# Substitutions in a nanobody designed against Nephrocystin 1

Target, Nephrocystin 1: MLARRQRDPLQALRRRNQELKQQVDSLLSESQLKEALEPNKRQHIYQRCIQLKQAIDENKNALQKLSKADESAPVANYNQRKEEEHTLLDKLTQQLQGLAVTISRENITEYASFLPFFFLF

Starting nanobody, numbered sequentially along its chain: QWQLVESGGGLVQAGGSLRLSCTASGFTFSAVLMGWYRQTAGNEREWVAFIFKSGSTVYADSVKGRFTISRDNAKNTVYLQMNSLKPEDTAVYYCAARDYREARNSWGQGTPVTVSS

The predicted pose of the binder on its target:
């Protein structure tokens, strides 16, 4: 009983989301933003944005499945913690969208497949 | 609400100079990235220059050595000094404020610049 509760799927998702947050934060550093504006380095930042967006979407899906299937959790703030993780993932998506808009305005035809992917938000 | 107001645009002969200003309100100016974009008719907006909160700057290749971006945090104002202007610099110039960490951004209304040959 106690060992299973220490492996709470929500806590595992929260740790994964904090790792994603650190990776997004590093892309938003001054040095990385400067690289995103350079023509020869934009493709690396673009590919990293796609990878992070995919990982964020995977965690959104896992969190949604948890919300539908696990209503028996006895922790008083369980729903609040789930909402905090949804809010975090939405913020990370918005941060990546801002970076993607910056990249696309330098060379929109080269990044056309990237733009539709983020503009849906 | 974030507000940005550009000024200083106009008509100038090739080789001339203009100084654009953008005054900001409604946010902590010193905490955001400020910049300039420009847009010619029928084209998308293109990046011109950014100035980071650290004071570090970055420029598009087409304007390096001719344009200088600066900021005055006490006046909530960013400037674009444009020297050695060319007819291809003709555009509407837009001030931008970006806070990527809070996922917020704002544009000004634009100030038109025409460089005659």
């Amino acid at each position: 009983m106690l060992a299973r509760r220490q492996r709470d799927p929500l806590q595992a998702l929260r740790r994964r989301n904090q790792e994603l947050k650190q990776q997004v934060d590093s892309l938003l550093s001054e040095s990385q933003l400067k690289e995103a504006l350079e023509p020869n380095k934009r493709q690396h930042i673009y590919q990293r944005c796609i990878q992070l967006k995919q990982a964020i979407d995977e965690n959104k899906n896992a969190l949604q499945k948890l919300s539908k299937a696990d209503e028996s959790a006895p922790v008083a703030n369980y729903n609040q913690r789930k909402e905090e993780e949804h809010t975090l993932l939405d913020k990370l998506t918005q941060q990546l969208q801002g970076l993607a808009v910056t990249i696309s305005r330098e060379n929109i035809t080269e990044y056309a497949s990237f733009l539709p992917f983020f503009f849906l938000f | 609400q974030w507000q940005l107001v550009e000024s200083g645009g106009g008509l100038v002969q090739a080789g001339g100079s203009l100084r654009l200003s953008c005054t900001a309100s409604g946010f902590t100016f010193s905490a955001v990235l400020m910049g300039w974009y420009r847009q010619t008719a029928g084209n998308e907006r293109e990046w011109v220059a950014f100035i980071f909160k650290s004071g570090s700057t970055v420029y598009a290749d087409s304007v390096k050595g001719r344009f200088t971006i600066s900021r005055d945090n006490a006046k909530n104002t960013v400037y674009l000094q444009m020297n050695s202007l060319k007819p291809e610099d003709t555009a509407v110039y837009y001030c931008a404020a970006r806070d990527y960490r809070e996922a917020r951004n704002s544009w000004g209304q634009g100030t038109p610049v025409t460089v005659s040959s």

All structures and binding outcomes here were predicted by computation, and none came from an assay.

Trial 1. R98→F + N105→S altered the binder's CDR3 loop, where R98 had grazed target G98 and T102 and N105 had made no lasting contact. The pair left the nanobody a weaker predicted binder. F98 only brushed target T102 and S105 found no steady partner, so the aromatic ring apparently added no useful packing. The starting design remained the baseline.

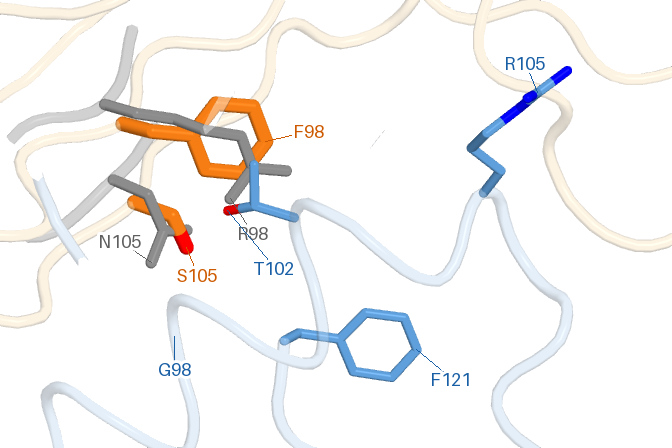
R98→F + N105→S near target G98, T102 and R105, with old side chains in gray, new ones in orange and target residues in blue. Throughout, dashed lines are the polar contacts of just the one model drawn; the text goes by what most predictions agree on, which may be fewer bonds.

Trial 2. F50→L + F52→Y changed two CDR2 rings: F50 had rested on target L37 and T102, and F52 on target E30, L33 and K34. In predicted binding, this was a large step backward from the baseline. No reliable bound arrangement emerged. Lost bulk at position 50 or an awkward hydroxyl at 52 could have been responsible.

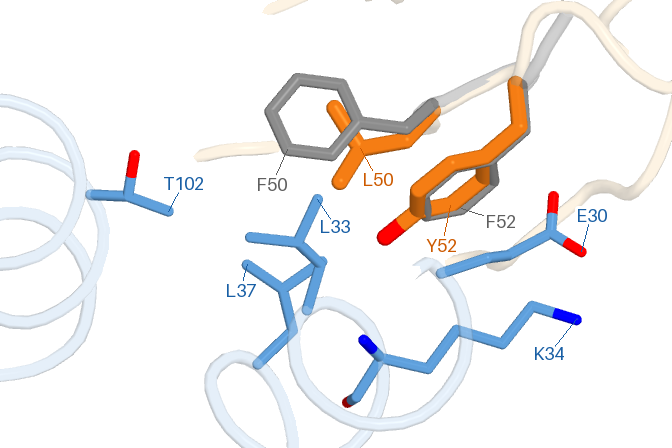
F50→L + F52→Y superimposed on the baseline pose, with target E30, L33, K34, L37 and T102.

Trial 3. T57→I + Y100→R replaced a threonine that had skimmed target K34 and a tyrosine that had lain against target L28, L33, G98, L99 and T102, hydrogen-bonding to the last. The model estimated that binding was greatly diminished, and it could not place the variant with confidence. Charged arginine probably suited this largely nonpolar patch poorly, although its effect was not isolated.

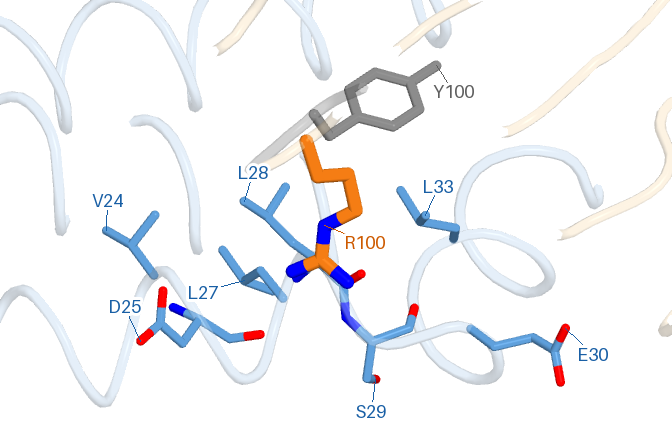
Y100→R overlaid on the baseline pose, near target D25, L28, E30 and L33.

Trial 4. F52→M + V58→I exchanged the ring lying on target E30, L33 and K34 and the valine touching target L37. The variant was predicted to bind less tightly than the baseline. Both new residues kept those partners, and binder K53 and S54 gained backbone hydrogen bonds to target E30, but binder W47 lost its packing against L37. Methionine may have fitted less snugly than a flat ring, or isoleucine may have crowded W47.

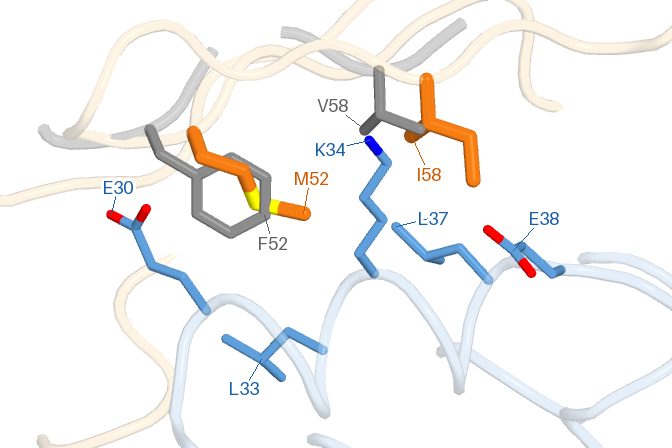
F52→M + V58→I beside target E30, L33, K34 and L37.

Trial 5. E102→T + A103→F replaced a glutamate that had formed a salt bridge with target K91 and an alanine nestled against target Q94 and Q95. The result was a far weaker binder by prediction, with no dependable pose. Threonine could not supply the charge, and phenylalanine may have been too large for a position so close to the helix.

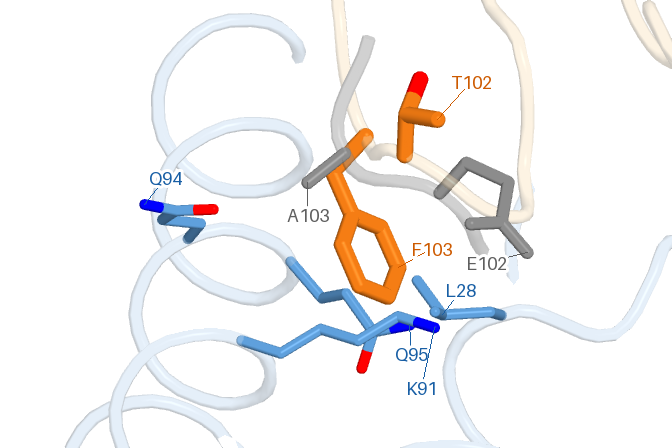
E102→T + A103→F placed on the baseline pose, with target K91, Q94 and Q95.

Trial 6. F52→S + E102→D involved the ring covering target E30, L33 and K34 and the salt-bridge partner of target K91. In modelled binding, the pair fell far behind the baseline, and its position on the target was uncertain. Serine presumably offered too little surface, while aspartate kept the charge but may have lacked the reach.

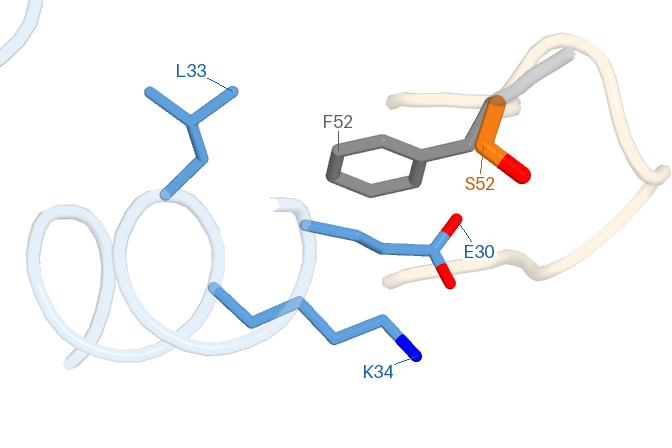
F52→S superimposed on the baseline pose, beside target E30, L33 and K34.

Trial 7. R98→G + A103→S changed the arginine lightly touching target G98 and T102 and the alanine against target Q94 and Q95. The calculation indicated a sharp drop in binding and gave no trustworthy contacts. Glycine may have loosened CDR3, or the serine hydroxyl may have fitted poorly where a methyl group had sat.

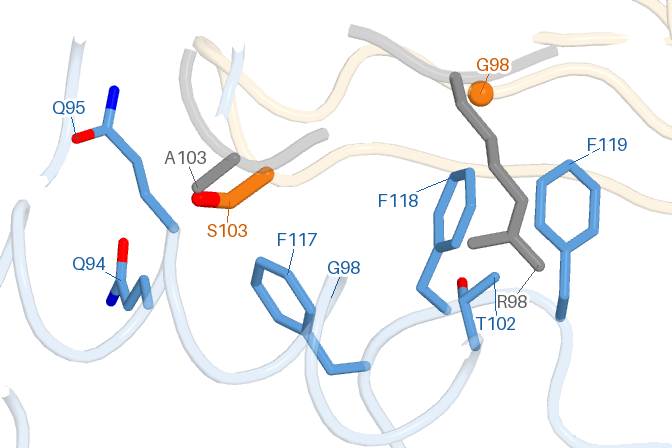
R98→G + A103→S with target Q94, Q95, G98 and T102.

Trial 8. V58→A + R98→I replaced the valine on target L37 and the arginine at the edge of target G98 and T102. In predicted binding, this was an improvement, and the variant became the baseline. A58 only grazed L37, and I98 only grazed T102, but the nanobody shifted. Binder Y37 met target R105, F52 reached target L37, and Y100 hydrogen-bonded to the backbone of target L28 instead of to T102. Binder W47 left L37, and R101 lost its backbone bond to target Q95. The benefit plausibly came from this reseating and could not be assigned to either substitution alone.

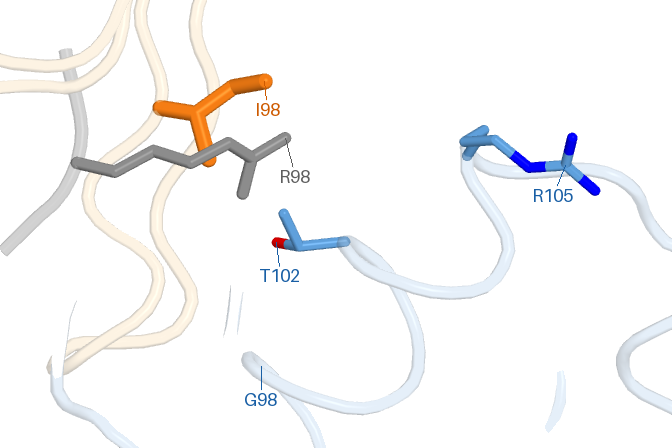
R98→I near target G98, T102 and R105.

Trial 9. L33→W + R101→H altered a CDR1 leucine that had brushed target L33 and T102, and an arginine that had leaned on target L28 and hydrogen-bonded to its backbone. These substitutions left a much weaker predicted binder with no well-defined placement. Tryptophan may have overfilled its space, or the shorter histidine may have failed to replace the arginine's contacts.

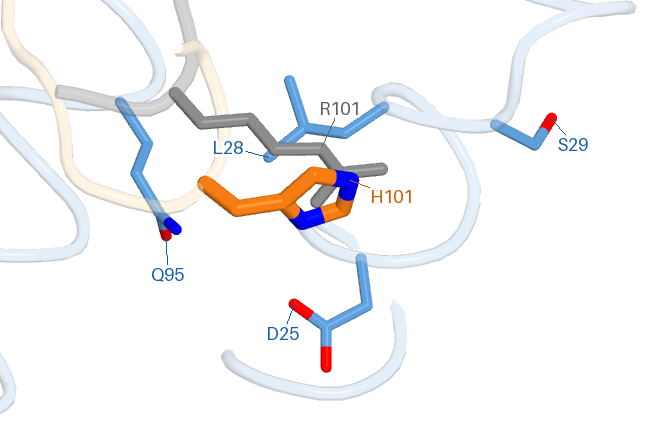
R101→H with target D25, L28, S29 and Q95.

Trial 10. Y100→F + N105→T changed the tyrosine that had bonded to the backbone of target L28 while contacting L28, L33, G98 and T102, and the asparagine now hydrogen-bonded to target E106. The variant was expected to bind about as tightly as the baseline and was not carried forward. Both hydrogen bonds disappeared, but F100 kept the packing and added target L99. The pose shifted, trading several contacts elsewhere and bringing binder E44 against target I108. The tyrosine hydroxyl thus appeared dispensable.

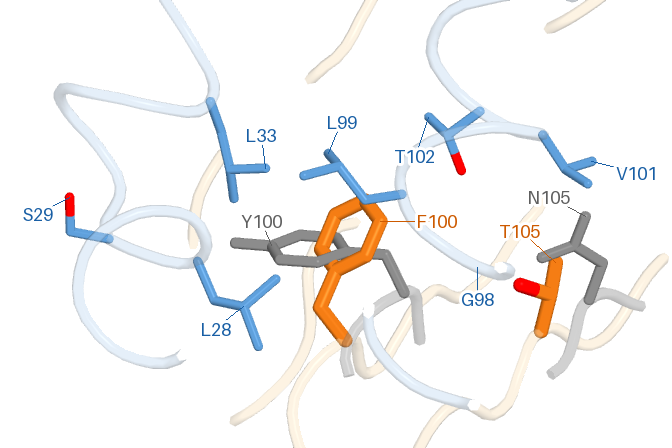
Y100→F + N105→T beside target L28, L33, G98, L99 and T102.

Trial 11. I98→A + A103→G trimmed two residues that had made only glancing contact, I98 with target T102 and A103 with target Q94 and G98. The model estimated a large loss of binding and found no convincing complex. Such light contacts did not explain the loss, though the smaller residues may have left CDR3 less able to hold its shape.

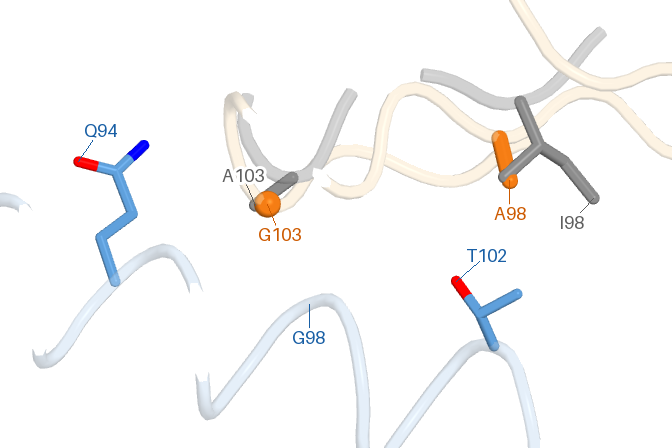
I98→A + A103→G near target Q94, G98 and T102.

Trial 12. Y100→M + N105→T again replaced the tyrosine on target L28, L33, G98 and T102 and the asparagine bonded to target E106. Computed binding improved, and both substitutions entered the baseline. M100 settled against target L28, L33, L99 and T102, while T105 just reached E106. In the framework, Y37 gained contact with target E106, and E44 hydrogen-bonded to target T109 and the I108 backbone, although CDR3 lost bonds to target L28 and Q94. Because trial 10 shared N105→T, the advantage over that variant belonged to methionine, whose flexible chain probably fitted among the leucines better than a rigid ring.

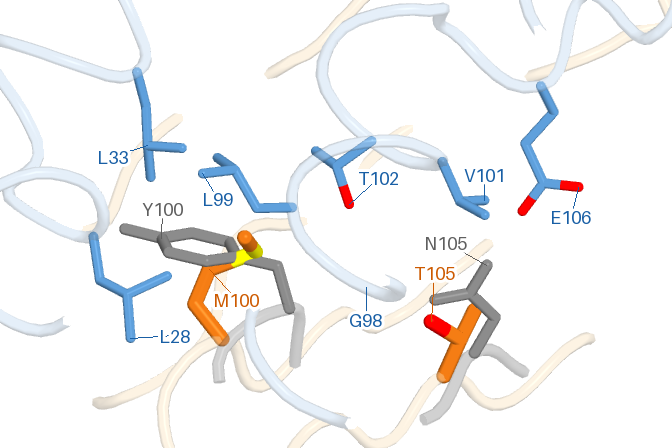
Y100→M + N105→T with target L28, L33, L99, T102 and E106.

Trial 13. I98→G + A103→G removed the side chains that had skimmed target T102 and rested on target Q94 and Q95, respectively. This left the nanobody a far weaker binder in the model, without a settled pose. As in trial 11, added loop flexibility was a plausible cause, since a mobile loop costs more to order on binding.

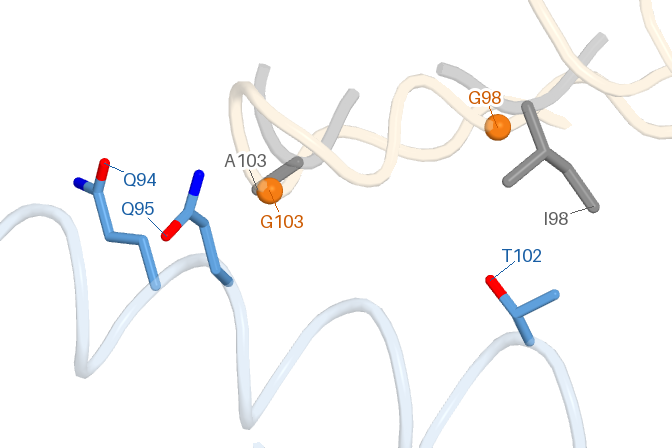
I98→G + A103→G near target Q94, Q95 and T102.

Trial 14. F52→R + I98→L exchanged the ring on target E30, L33 and K34 and the isoleucine bordering target T102. The variant was predicted to bind much less tightly than the baseline, and its contacts could not be assigned. Arginine might have paired with E30, but it would also have put positive charge beside K34 and covered L33 poorly. The altered branching at binder position 98 may have contributed too.

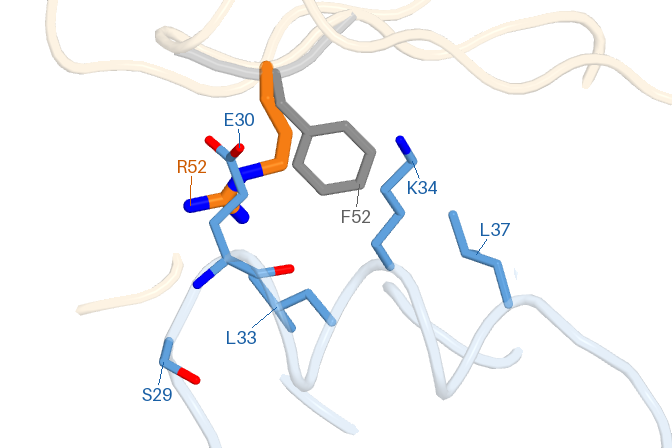
F52→R overlaid on the baseline pose, with target E30, L33, K34 and L37.

Trial 15. M100→F + R101→E replaced the methionine among target L28, L33, L99 and T102, and the arginine that had a salt bridge to target D25 and a backbone bond to target Q95. The model estimated that binding diminished. F100 covered the same patch and E101 kept the backbone bond, but its negative charge now lay near D25. Framework contacts with target E106 and T109 were also lost. Charge repulsion probably added to the cost of giving up methionine.

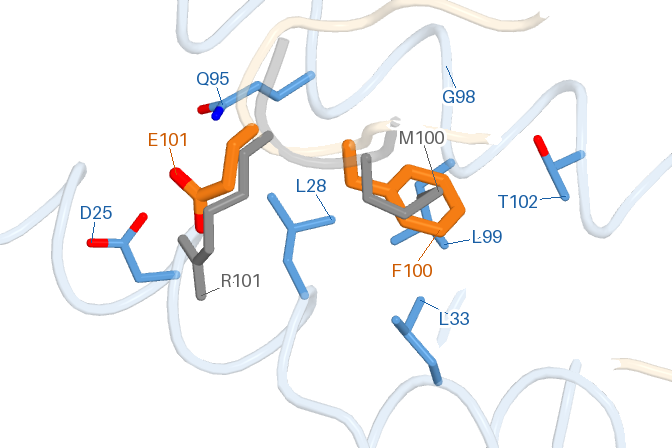
M100→F + R101→E beside target D25, L28, L33, Q95, L99 and T102.

Trial 16. M100→I + T105→I changed the methionine on target L28, L33, L99 and T102 and the threonine grazing target E106. In predicted binding, this was a large step backward. I100 touched the same residues as methionine, while I105 had no steady partner. Binder Y37, E44 and K53 lost interactions with target E106, T109 and E30, respectively. The local contacts did not explain so large a drop, but a stiffer, branched residue at 100 may have disturbed the wider fit.

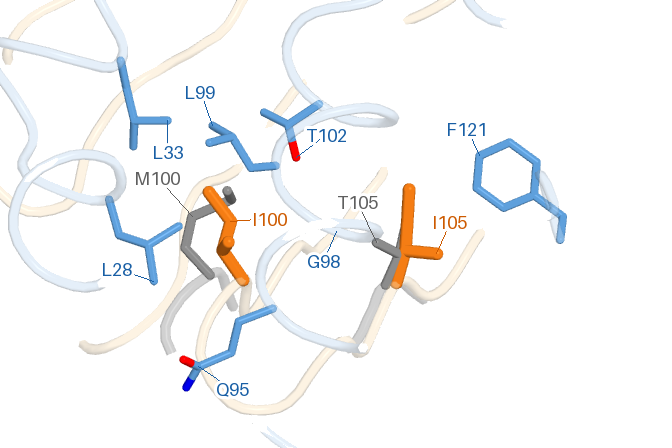
M100→I + T105→I with target L28, L33, L99 and T102.

Trial 17. F52→L + E102→Y replaced the ring against target E30, L33 and K34 and the glutamate paired with target K91. The substitutions produced a much weaker predicted binder that could not be positioned reliably. Leucine preserved nonpolar character without the flat face, and tyrosine lacked the charge, so either might have been responsible.

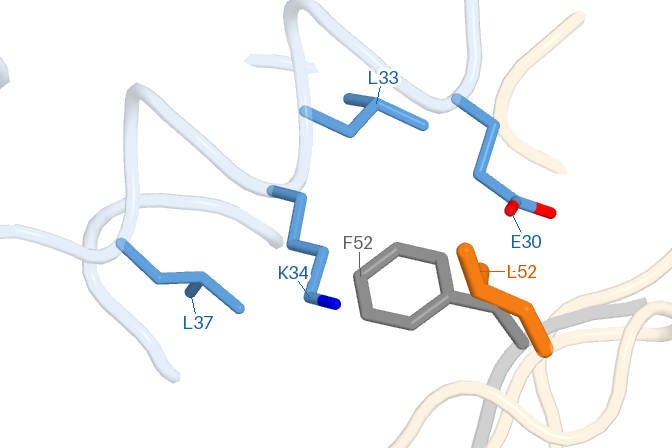
F52→L placed on the baseline pose, near target E30, L33, K34 and L37.

Trial 18. F50→W + T57→E altered the phenylalanine on target L37 and T102 and the threonine just touching target K34. The variant was predicted to bind more tightly and became the baseline. W50 kept both partners and extended to target R105, and binder I98 now sat firmly against T102, although binder K53 and S54 lost backbone bonds to target E30. E57 made no lasting contact. The broader indole ring was the likelier source of the gain, but a longer-range attraction between E57 and target K34 could not be excluded.

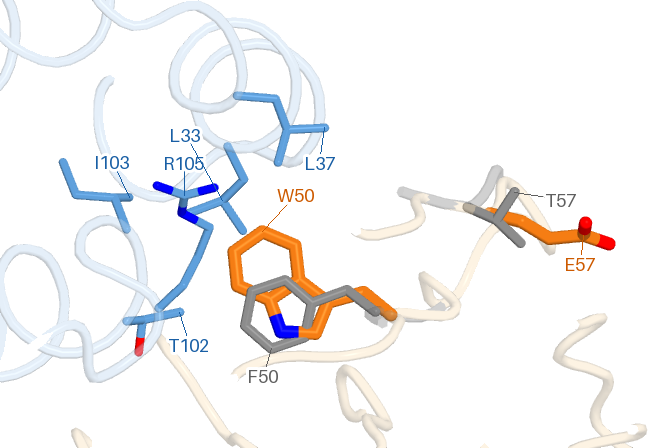
F50→W + T57→E with target L33, L37, T102, I103 and R105.

Trial 19. W50→N + S56→K replaced the tryptophan spanning target L37, T102 and R105 and the serine hydrogen-bonded to target K34. The model estimated that binding fell steeply, and no credible bound structure resulted. Asparagine probably left the nonpolar surface uncovered, while lysine may have been repelled by K34.

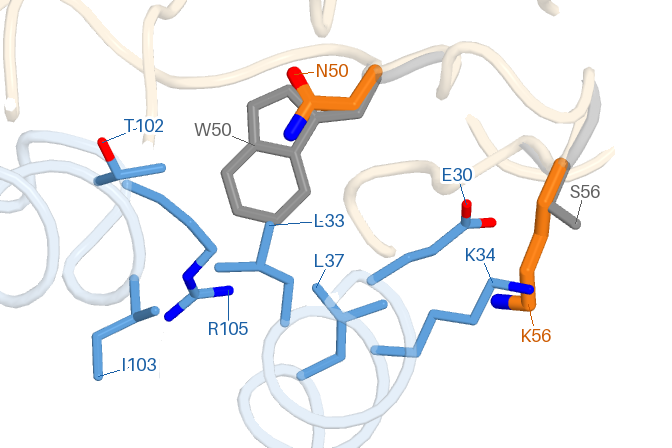
W50→N + S56→K superimposed on the baseline pose, with target K34, L37, T102 and R105.

The best design overall was that of trial 18, which carried F50→W + T57→E + V58→A + R98→I + Y100→M + N105→T. It was predicted to bind far better than the starting nanobody, with a confidently modelled interface.

Final sequence: QWQLVESGGGLVQAGGSLRLSCTASGFTFSAVLMGWYRQTAGNEREWVAWIFKSGSEAYADSVKGRFTISRDNAKNTVYLQMNSLKPEDTAVYYCAAIDMREARTSWGQGTPVTVSS

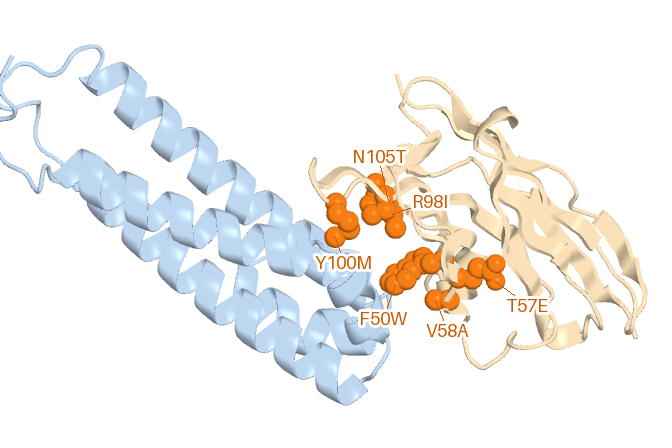
The whole final complex, with the target in pale blue, the binder in pale orange and the side chains that differ from the start as orange spheres.

Against this target, the predictions favored a nonpolar core of three binder residues: a broad tryptophan at 50 over target L37, T102 and R105, phenylalanine at 52 against target E30, L33 and K34, and a flexible methionine at 100 among target L28, L33, L99 and T102. In CDR3 they also favored isoleucine at 98 and a small alanine at 103. Polar contacts bordered this core, with binder S54, S56, R101 and E102 engaging target E30, K34, Q95 and K91, respectively. Framework residues Y37, E44, W47 and W107 extended the interface over target R105, E106 and I108.

The predictions disfavored variants with smaller residues at binder position 50, any tested replacement of F52, E102 or A103, glycine or alanine at 98, arginine or isoleucine at 100, or like charges facing target D25 or K34. Because substitutions came in pairs, most of these single-position preferences remained inferences.